# Side-chain requirements of an antibody Fv against a phage head-tail adaptor

The target was a putative SPP1-family phage head-tail adaptor from Bacillota, and the sequence used may represent one domain of it. Its site consisted mainly of strands, together with the N-terminal segment, a further loop and a short stretch of helix.

Target sequence: MRHNQVIYLITTTIQEDEIGNQIPVETERKVYANEFSVSSNEYYNAALSGLRPAKMFEIYSFEYQGEGKLKHNDITYRIIRTESRGEKTRLTCERVAADG

Starting Fv: VH: QVQLVQSGAEVKKPGASVKVSCKASGYTFANYYMHWVRQAPGQGLEWMGYIHPKYGVTKYNEKFKGKATMTSDTSASTAYMELSSLRSDDTAVYYCARLDPYTLSLDYWGQGTTVTVSS VL: DIVMTQSPSTLSASVGDRVTITCKASQSINKNLAWYQQKPGKAPKLLISDATNLQSGVPSRFSGSGSGTEFTLTISSLQPDDFATYFCQQDYSLPLTFGQGTKLEIK

The predicted pose of the binder on its target:
């Protein structure tokens, strides 16, 4: 694989502001990944469920901690499917829509 | 306090091998990638690869595949890099450096190990 | 591989000067760039991560800017302690690559 790139796995935690309100805070963790295109079969199967996968990434399985979002090239993706393949885990992602 | 302490300078003849060590303290060694970077005399910095000590996964810059072998011993909190079949152009300072995924950078470096290969 | 090109190779300046060092990437790396300072006989020291984020303990006279392909490191008022060689480094993709360095000499 020649797509040795970096993605950011996004974790949301709850923190308090200066007056005690609970607010969500996103933190990012850098991991090494290979990028893949979504195959036609994967796209059609996801579309039947109303999903629009745009990218797939493959990471070391030990790096995935159940995150629901990731960032790559300043584009935020929602992780819609995960598949463990032994020491690698494949993440199927759709782009987070800015307008809906 | 995070520290990376490397083994001392080495002088080797062509064809020999050398194993550089990098002992970590002040953090959980097993949980952080360790990178290796070299600096030839009068030149810039060149990334050689990494190891994840807990899982043993490695990645090498293609230039150093077959030249460098990266290993670790988590019970000793020590990373190793072995260079084989040394040539004069392997003369350089070799650094270990820790990756912090939250700062996204090589945030702590060893002091460097000078390897000199001469006839 | 992403090529990182620094300019100038050598820079001479006086204490109190504003100094700017430039780093250019051969392709967009977004903000995935770090700056390091290296003094003679010492290991590199991380100054800035993600193009603009100053590391703890680094003096505020250091700042970074840029995104995409062009980046700058600025020292707003040069101090004697700032004599060193400076490197940029991309962490956008493997292999990680460094600029060739800028040697800052203080008059």
């Amino acid at each position: 694989m020649r797509h040795n790139q970096v993605i950011y796995l996004i974790t949301t935690t709850i923190q308090e502001d200066e007056i005690g309100n609970q607010i969500p805070v996103e933190t990012e963790r850098k991991v090494y990944a290979n990028e893949f295109s979504v195959s036609s079969n994967e796209y059609y199967n996801a579309a039947l469920s109303g999903l629009r996968p745009a990218k797939m990434f493959e990471i070391y399985s030990f790096e995935y901690q159940g995150e629901g979002k990731l960032k790559h090239n300043d584009i935020t993706y929602r992780i819609i499917r995960t598949e463990s393949r032994g020491e690698k885990t494949r993440l199927t992602c759709e782009r987070v829509a800015a307008d809906g | 306090q995070v520290q990376l302490v490397q083994s001392g300078a080495e002088v080797k003849k062509p064809g020999a091998s050398v194993k550089v060590s990098c002992k970590a303290s002040g953090y959980t060694f097993a949980n952080y990638y360790m990178h290796w970077v070299r600096q030839a005399p009068g030149q810039g910095l060149e990334w050689m690869g990494y190891i994840h000590p807990k899982y043993g996964v490695t990645k090498y810059n293609e230039k150093f595949k077959g030249k460098a072998t990266m290993t670790s011993d988590t019970s000793a909190s020590t990373a190793y890099m072995e260079l084989s079949s040394l040539r004069s152009d392997d003369t350089a300072v070799y650094y270990c450096a820790r990756l912090d995924p939250y700062t996204l950078s090589l945030d702590y470096w060893g002091q460097g190990t000078t390897v000199t290969v001469s006839s | 591989d992403i090529v990182m090109t620094q300019s100038p190779s050598t820079l001479s300046a006086s204490v109190g000067d504003r100094v700017t060092i430039t780093c250019k990437a051969s392709q967009s790396i977004n903000k995935n760039l770090a700056w390091y300072q290296q003094k003679p006989g010492k290991a590199p020291k991380l100054l800035i991560s993600d193009a603009t984020n100053l590391q703890s303990g680094v003096p505020s006279r250091f700042s970074g800017s840029g995104s995409g392909t062009e980046f700058t490191l600025t020292i707003s008022s040069l101090q004697p302690d700032d004599f060193a060689t400076y490197f940029c480094q991309q962490d956008y993709s493997l292999p990680l690559t460094f600029g060739q360095g800028t040697k800052l000499e203080i008059k």

Binder residues carry the prefix H: for the heavy chain or L: for the light chain, target residues carry none, and numbering is sequential along each chain. All structures and outcomes were computed, and none was confirmed by experiment. Each trial was made on the best design so far, the incumbent, and compared with it.

In the starting model, CDR-H1 and CDR-H2 faced the aromatic residues Y32, Y60 and F62, while CDR-H3 lay against R29 and K30. The light chain reached from N4 to N73.

## CDR-L3 and the surroundings of Y32

In trial 1, evaluation of L:Y92→L/L:L94→H suggested far poorer binding. L:Y92 had rested against N73 and hydrogen-bonded to it, L:L94 had lain against N4 and Y32, and their backbones had paired with those of V6 and N4, respectively. The variant could not be placed reliably on the target, and the trial did not separate the two changes.

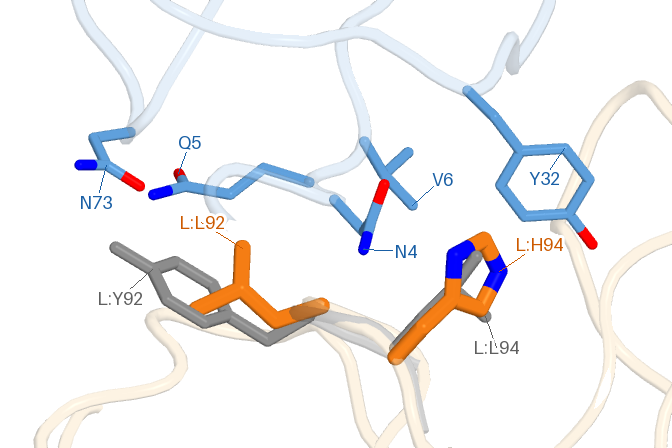
L:Y92→L/L:L94→H laid onto the earlier pose near N4, V6, Y32 and N73, with old side chains gray, new ones orange and target residues blue. Dashes in these pictures mark polar contacts in a single prediction; the discussion ignores those that don't recur across predictions.

For H:Y33→R, in trial 2, the model indicated severely impaired binding. The tyrosine had set its ring against Y32 and formed a hydrogen bond with E63. Although arginine can in principle pair with glutamate, no dependable complex emerged, suggesting that a complementary charge could not stand in for the ring.

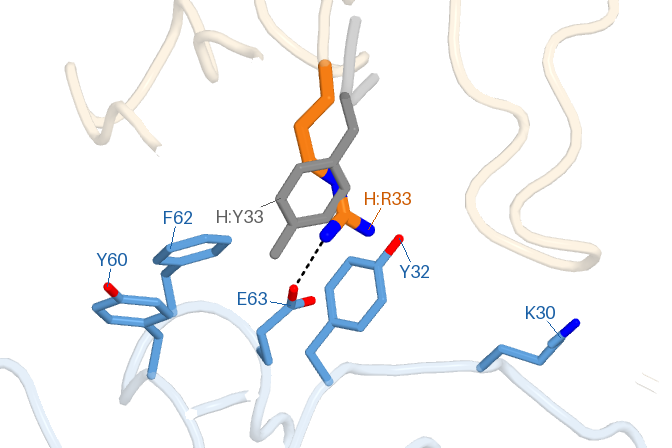
H:Y33→R, shown with K30, Y32, Y60, F62 and E63 of the target.

The result for H:L99→D in trial 3 was, in short, likely better binding. Leucine had made a nonpolar contact with Y32, whereas aspartate formed a hydrogen bond to it. This CDR-H3 position probably suited an acceptor for the tyrosine hydroxyl better than a hydrocarbon. The variant became the incumbent.

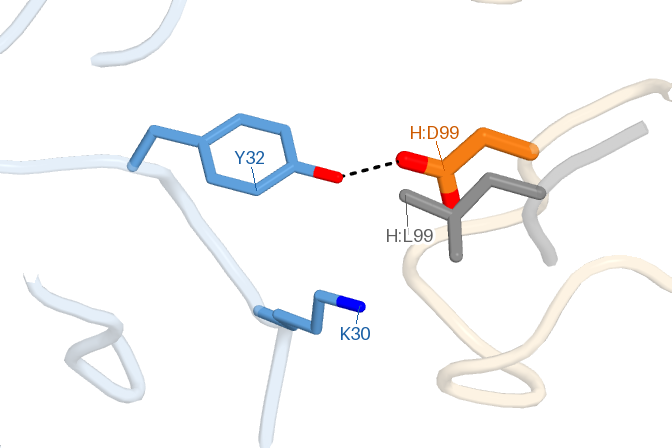
H:L99→D beside target residues K30 and Y32.

## CDR-H2 at Y60 and F62

In terms of predicted binding, H:V57→I made the design of trial 4 inferior to the incumbent. Isoleucine touched Y60 and F62 just as valine had. Elsewhere, H:D99 gained a salt bridge with K30, H:P101 met R29, and the hydrogen bond from L:N30 moved to the backbone of N73. These contacts did not explain the decline.

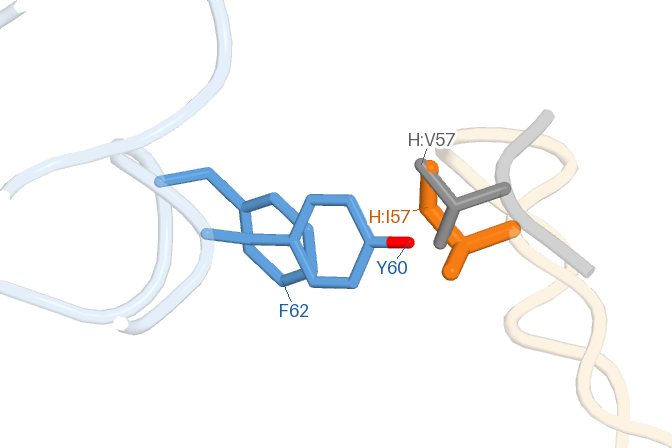
H:V57→I with target residues Y60 and F62.

In trial 5, H:Y55→N greatly weakened predicted binding. The tyrosine had lain against F62 in the target's helix, and with asparagine the model found no convincing arrangement of the complex. A small polar amide presumably could not cover the phenylalanine as another aromatic ring did.

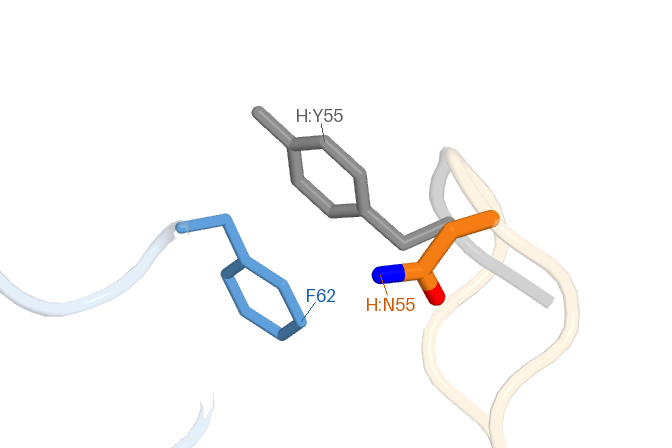
H:Y55→N laid onto the earlier pose, next to target residue F62.

## The light chain at Y8 and N4

When it came to L:N32→W, in trial 6, modelled binding became much worse. This CDR-L1 asparagine had hydrogen-bonded to Y8, whereas the tryptophan variant had no trustworthy placement. The indole may have been too large for a position that held a compact polar group.

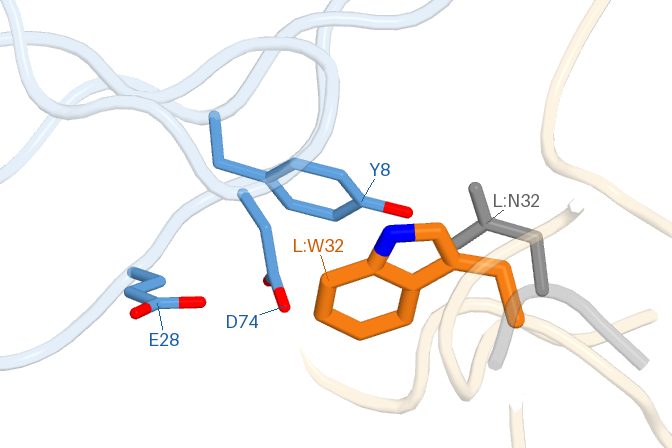
L:N32→W among target residues Y8, E28 and D74.

Evaluation of L:L94→F in trial 7 suggested poorer binding. Phenylalanine preserved the backbone hydrogen bond with N4 and the packing against N4 and Y32, but a hydrogen bond from H:K59 to N4 disappeared. The larger ring may have disturbed the region where both chains met the target's N-terminal segment.

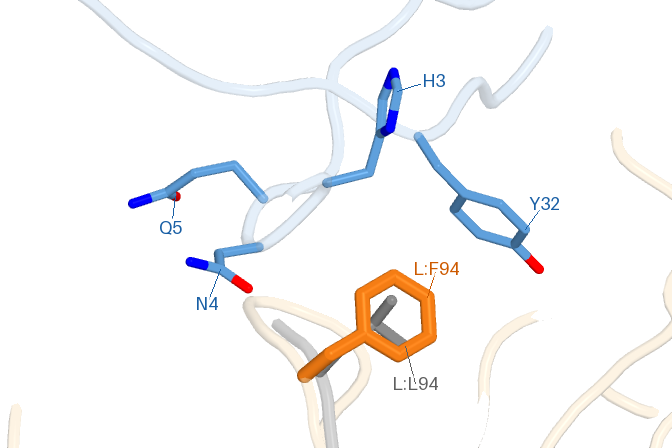
L:L94→F with H3, N4, Q5 and Y32 of the target.

## CDR-H1 between Y32 and E63

For H:Y33→K, in trial 8, the model reported heavily impaired binding. In the incumbent, the tyrosine touched both Y32 and F62 while hydrogen-bonding to E63. Lysine, like arginine, left the binding geometry unresolved, which again argued that a flexible cation was a poor match for this aromatic patch.

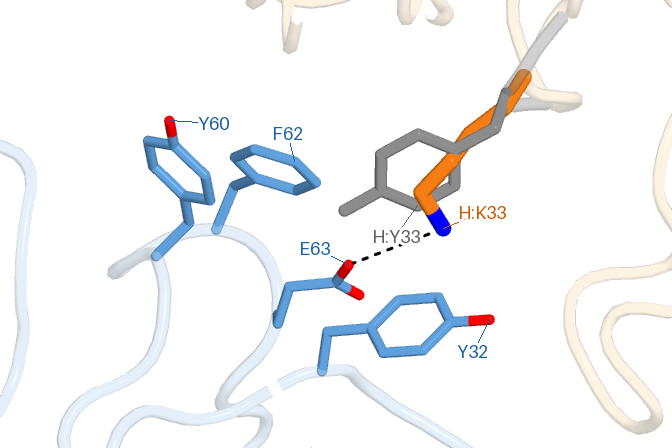
H:Y33→K with target residues Y32, Y60, F62 and E63.

The verdict on H:Y33→E in trial 9 was likely far worse binding. Glutamate removed the same ring and hydroxyl, and no reliable complex was obtained. Repulsion from E63 may have contributed, but since both signs of charge had fared badly, loss of the tyrosine was the simpler explanation.

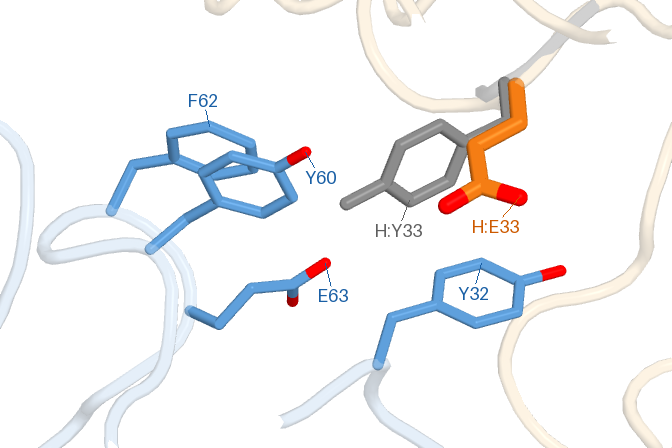
H:Y33→E laid onto the earlier pose, with target residues Y32, Y60, F62 and E63.

## CDR-H3 at E28

As to binding the target, H:L104→K presumably made the design of trial 10 superior to the incumbent. Leucine had leaned on K30, whereas lysine lay along Y8 and formed a salt bridge with E28. Its methylene chain probably preserved nonpolar contact while carrying a charge to an acid that leucine could not use.

Nearby, H:D99 gained a salt bridge with K30 and H:P101 met R29. H:K59 moved its hydrogen bond from N4 to the backbone of R2, while the L:N30 bond to N73 and the backbone pairing of L:Y92 with V6 were lost. The new incumbent carried both H:D99 and H:K104.

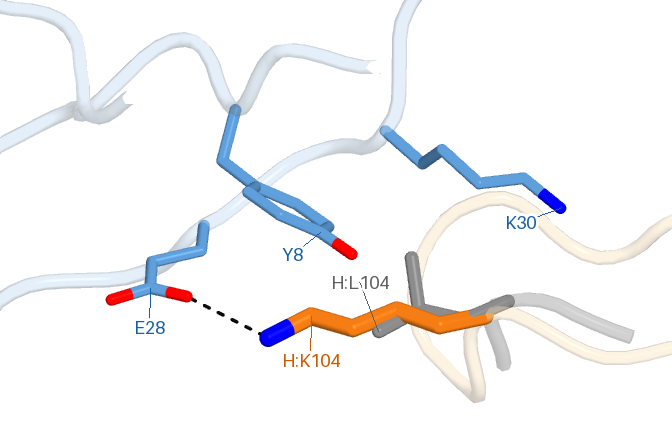
H:L104→K with target residues Y8, E28 and K30.

## CDR-H2, CDR-L3 and their neighbours

In trial 11, H:V57→W weakened computed binding. Tryptophan kept valine's contacts with Y60 and F62 and extended to E87, but H:K59 lost its hydrogen bond to the R2 backbone. Taken with the isoleucine result, this suggested that the position preferred a small side chain, even when a larger one reached more of the target.

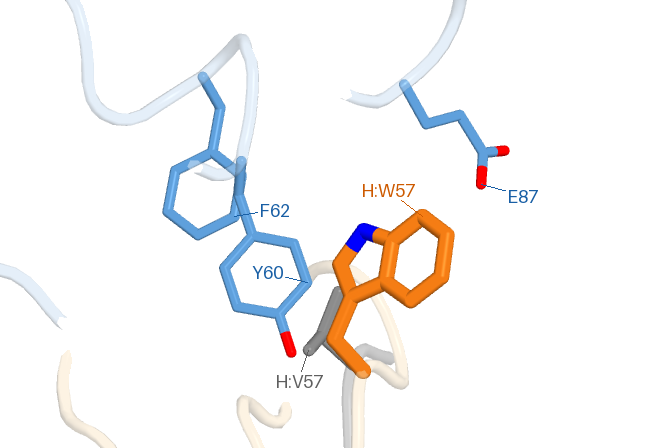
H:V57→W beside target residues Y60, F62 and E87.

As for L:S93→G, in trial 12, predicted binding stayed about where it was. Serine had only grazed N4 and V6, and glycine did the same, so the hydroxyl appeared to contribute little. The incumbent kept its serine.

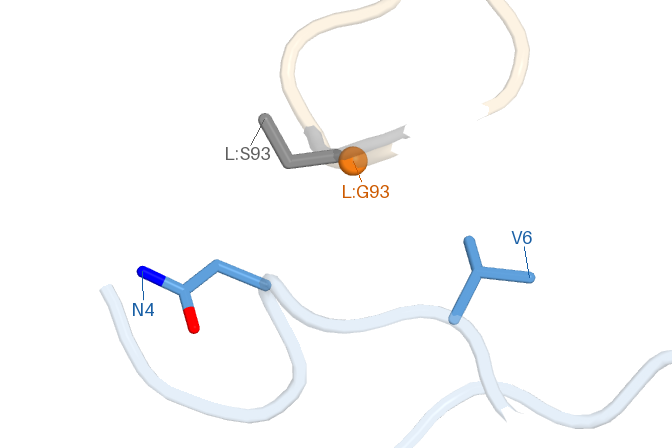
L:S93→G near target residues N4 and V6.

Evaluation of H:Y33→F/H:K59→E in trial 13 suggested poorer binding. Phenylalanine touched F62 but lacked the tyrosine's contact with Y32 and its hydrogen bond to E63. Glutamate bonded to Y60, whereas lysine had bonded to the R2 backbone.

The effects spread to CDR-H3, where H:D99 lost its links to K30 and Y32, and H:P101 left R29. New contacts from H:T103, H:K104 and L:N30 apparently did not compensate. Neither change could be held responsible alone.

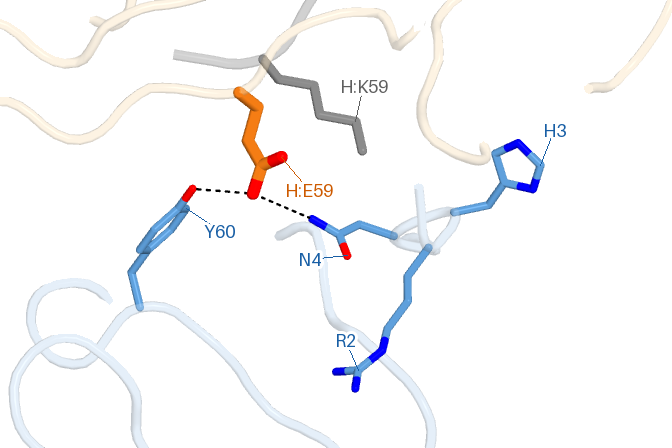
H:K59→E with R2, H3, N4 and Y60 of the target.

For L:L94→Y, in trial 14, the model indicated greatly impaired binding. Tyrosine still met Y32 but lost both the packing and the backbone hydrogen bond with N4. The binder shifted on the target, bringing H:Y33 against F62 and breaking the bond between H:K59 and R2. As with phenylalanine, the ring seemed to fit poorly, and the added hydroxyl may have exceeded the available room.

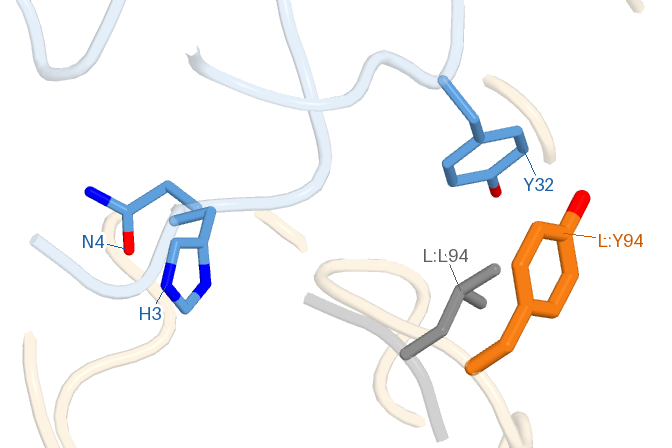
L:L94→Y with target residues H3, N4 and Y32.

## Along the E28–Y32 strand and its flanks

Trial 15, H:Y55→L/H:P101→D, gave in brief likely worse binding. Leucine retained the contact with F62. Proline had lain against R29 and K30 and paired with the K30 backbone, whereas aspartate gave up these contacts and sat close to the similarly charged E63.

H:Y102 and H:T103 formed hydrogen bonds with K30, and H:Y33 met Y60, but the links from H:D99 to K30, H:V57 to F62 and H:K59 to R2 were lost. Charge repulsion was a plausible cause, although it could not be separated from removal of the H:Y55 ring.

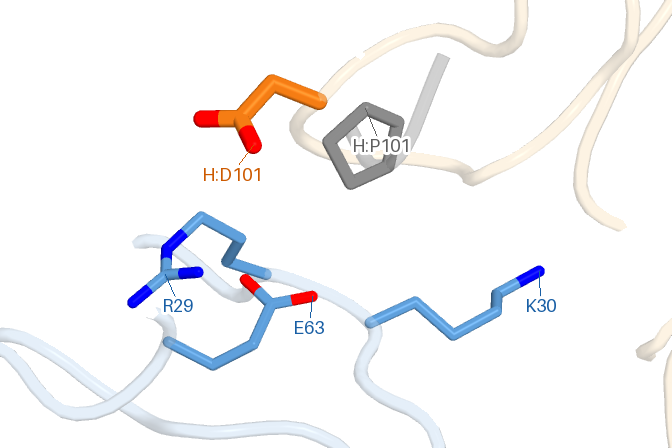
H:P101→D with target residues R29, K30 and E63.

In terms of expected binding, L:L94→H left the design of trial 16 inferior to the incumbent. Histidine kept the backbone bond with N4 and the contact with Y32 but no longer packed against N4, while L:N30 regained its hydrogen bond to N73. Leucine thus appeared to fit better than any ring tried. The milder decline than in trial 1 hinted that L:Y92→L had contributed there, although the incumbent had since changed.

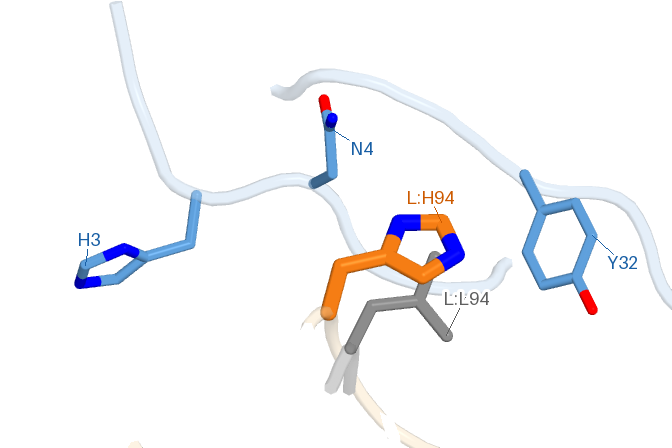
L:L94→H beside target residues H3, N4 and Y32.

In trial 17, H:K104→Y weakened predicted binding. Tyrosine spread across Y8, E28 and K30 and hydrogen-bonded to the E28 backbone, but the salt bridge was gone, as was the bond from H:K59 to R2. Since lysine had outperformed both leucine and tyrosine, charge pairing probably mattered more here than broad packing.

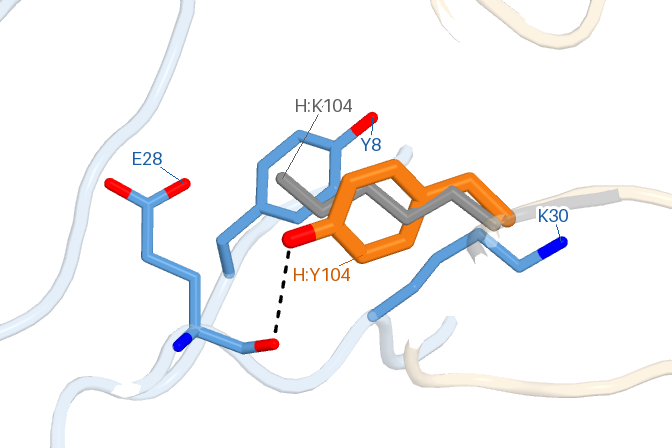
H:K104→Y with Y8, E28 and K30 of the target.

When it came to H:P101→Q/L:S93→I, in trial 18, modelled binding became better. Glutamine preserved proline's contacts with R29 and K30, including the backbone pairing, and added hydrogen bonds to the K30 backbone and to E63. A neutral amide can donate a hydrogen bond to the carboxylate that aspartate would be expected to repel.

Isoleucine settled against N4, which serine had only brushed. In addition, H:Y50 gained a hydrogen bond to Y60 and L:P95 met M1. Both changes were carried forward, and their separate contributions remained unknown.

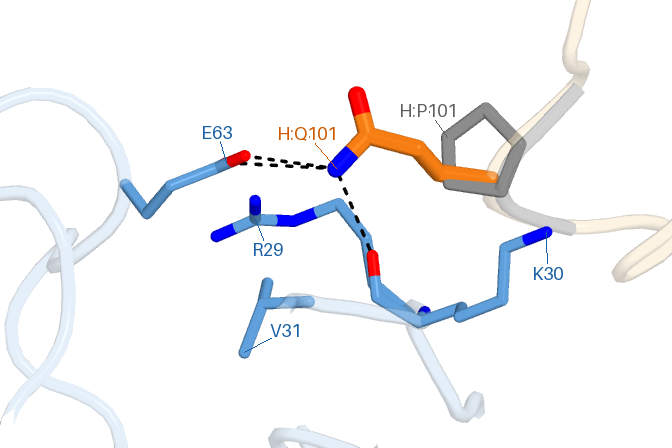
H:P101→Q with target residues R29, K30, V31 and E63.

## The interface as a whole

The best design was that of trial 18, which differed from the start by H:L99→D/H:P101→Q/H:L104→K/L:S93→I. It was predicted to bind far better than the starting Fv, and its interface was modelled with confidence.

Final Fv: VH: QVQLVQSGAEVKKPGASVKVSCKASGYTFANYYMHWVRQAPGQGLEWMGYIHPKYGVTKYNEKFKGKATMTSDTSASTAYMELSSLRSDDTAVYYCARDDQYTKSLDYWGQGTTVTVSS VL: DIVMTQSPSTLSASVGDRVTITCKASQSINKNLAWYQQKPGKAPKLLISDATNLQSGVPSRFSGSGSGTEFTLTISSLQPDDFATYFCQQDYILPLTFGQGTKLEIK

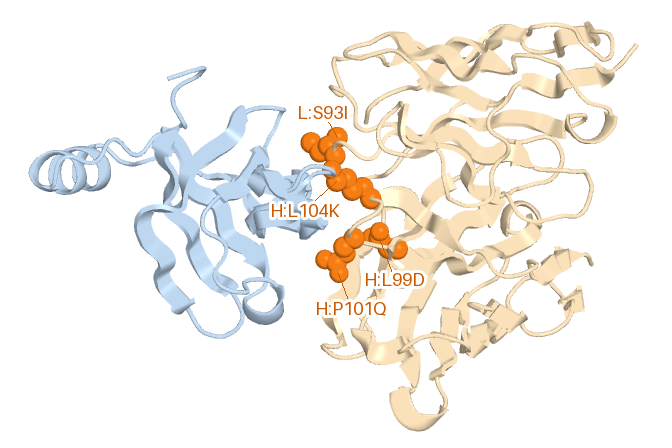
The whole final complex, with the target pale blue, the binder pale orange and the side chains that differ from the start as orange spheres.

On the patch formed by Y32, Y60 and F62, the predictions favored aromatic and compact nonpolar partners: tyrosine at H:33, whose hydroxyl could also reach E63, tyrosine at H:55 and valine at H:57. Along the E28–Y32 strand they favored matched polar groups, namely aspartate at H:99 for K30 and Y32 and lysine at H:104 for E28, despite the nearness of that lysine to K71. L:D91 also paired with K30 but was never varied. Glutamine at H:101 and isoleucine at L:93 were favored as a pair. Elsewhere in the light chain, the preferred residues were leucine at L:94 against N4 and Y32, a small polar side chain at L:32 for Y8 and, less certainly, tyrosine at L:92 for N73.

The predictions disfavored a charge of either sign at H:33, asparagine at H:55, added bulk at H:57 or L:32, rings at L:94, loss of the positive charge at H:104 and probably an acid at H:101 beside E63. Reaching more of the target was not enough in itself, and the favored side chains were those that matched the local charge, hydrogen-bonding groups and available space.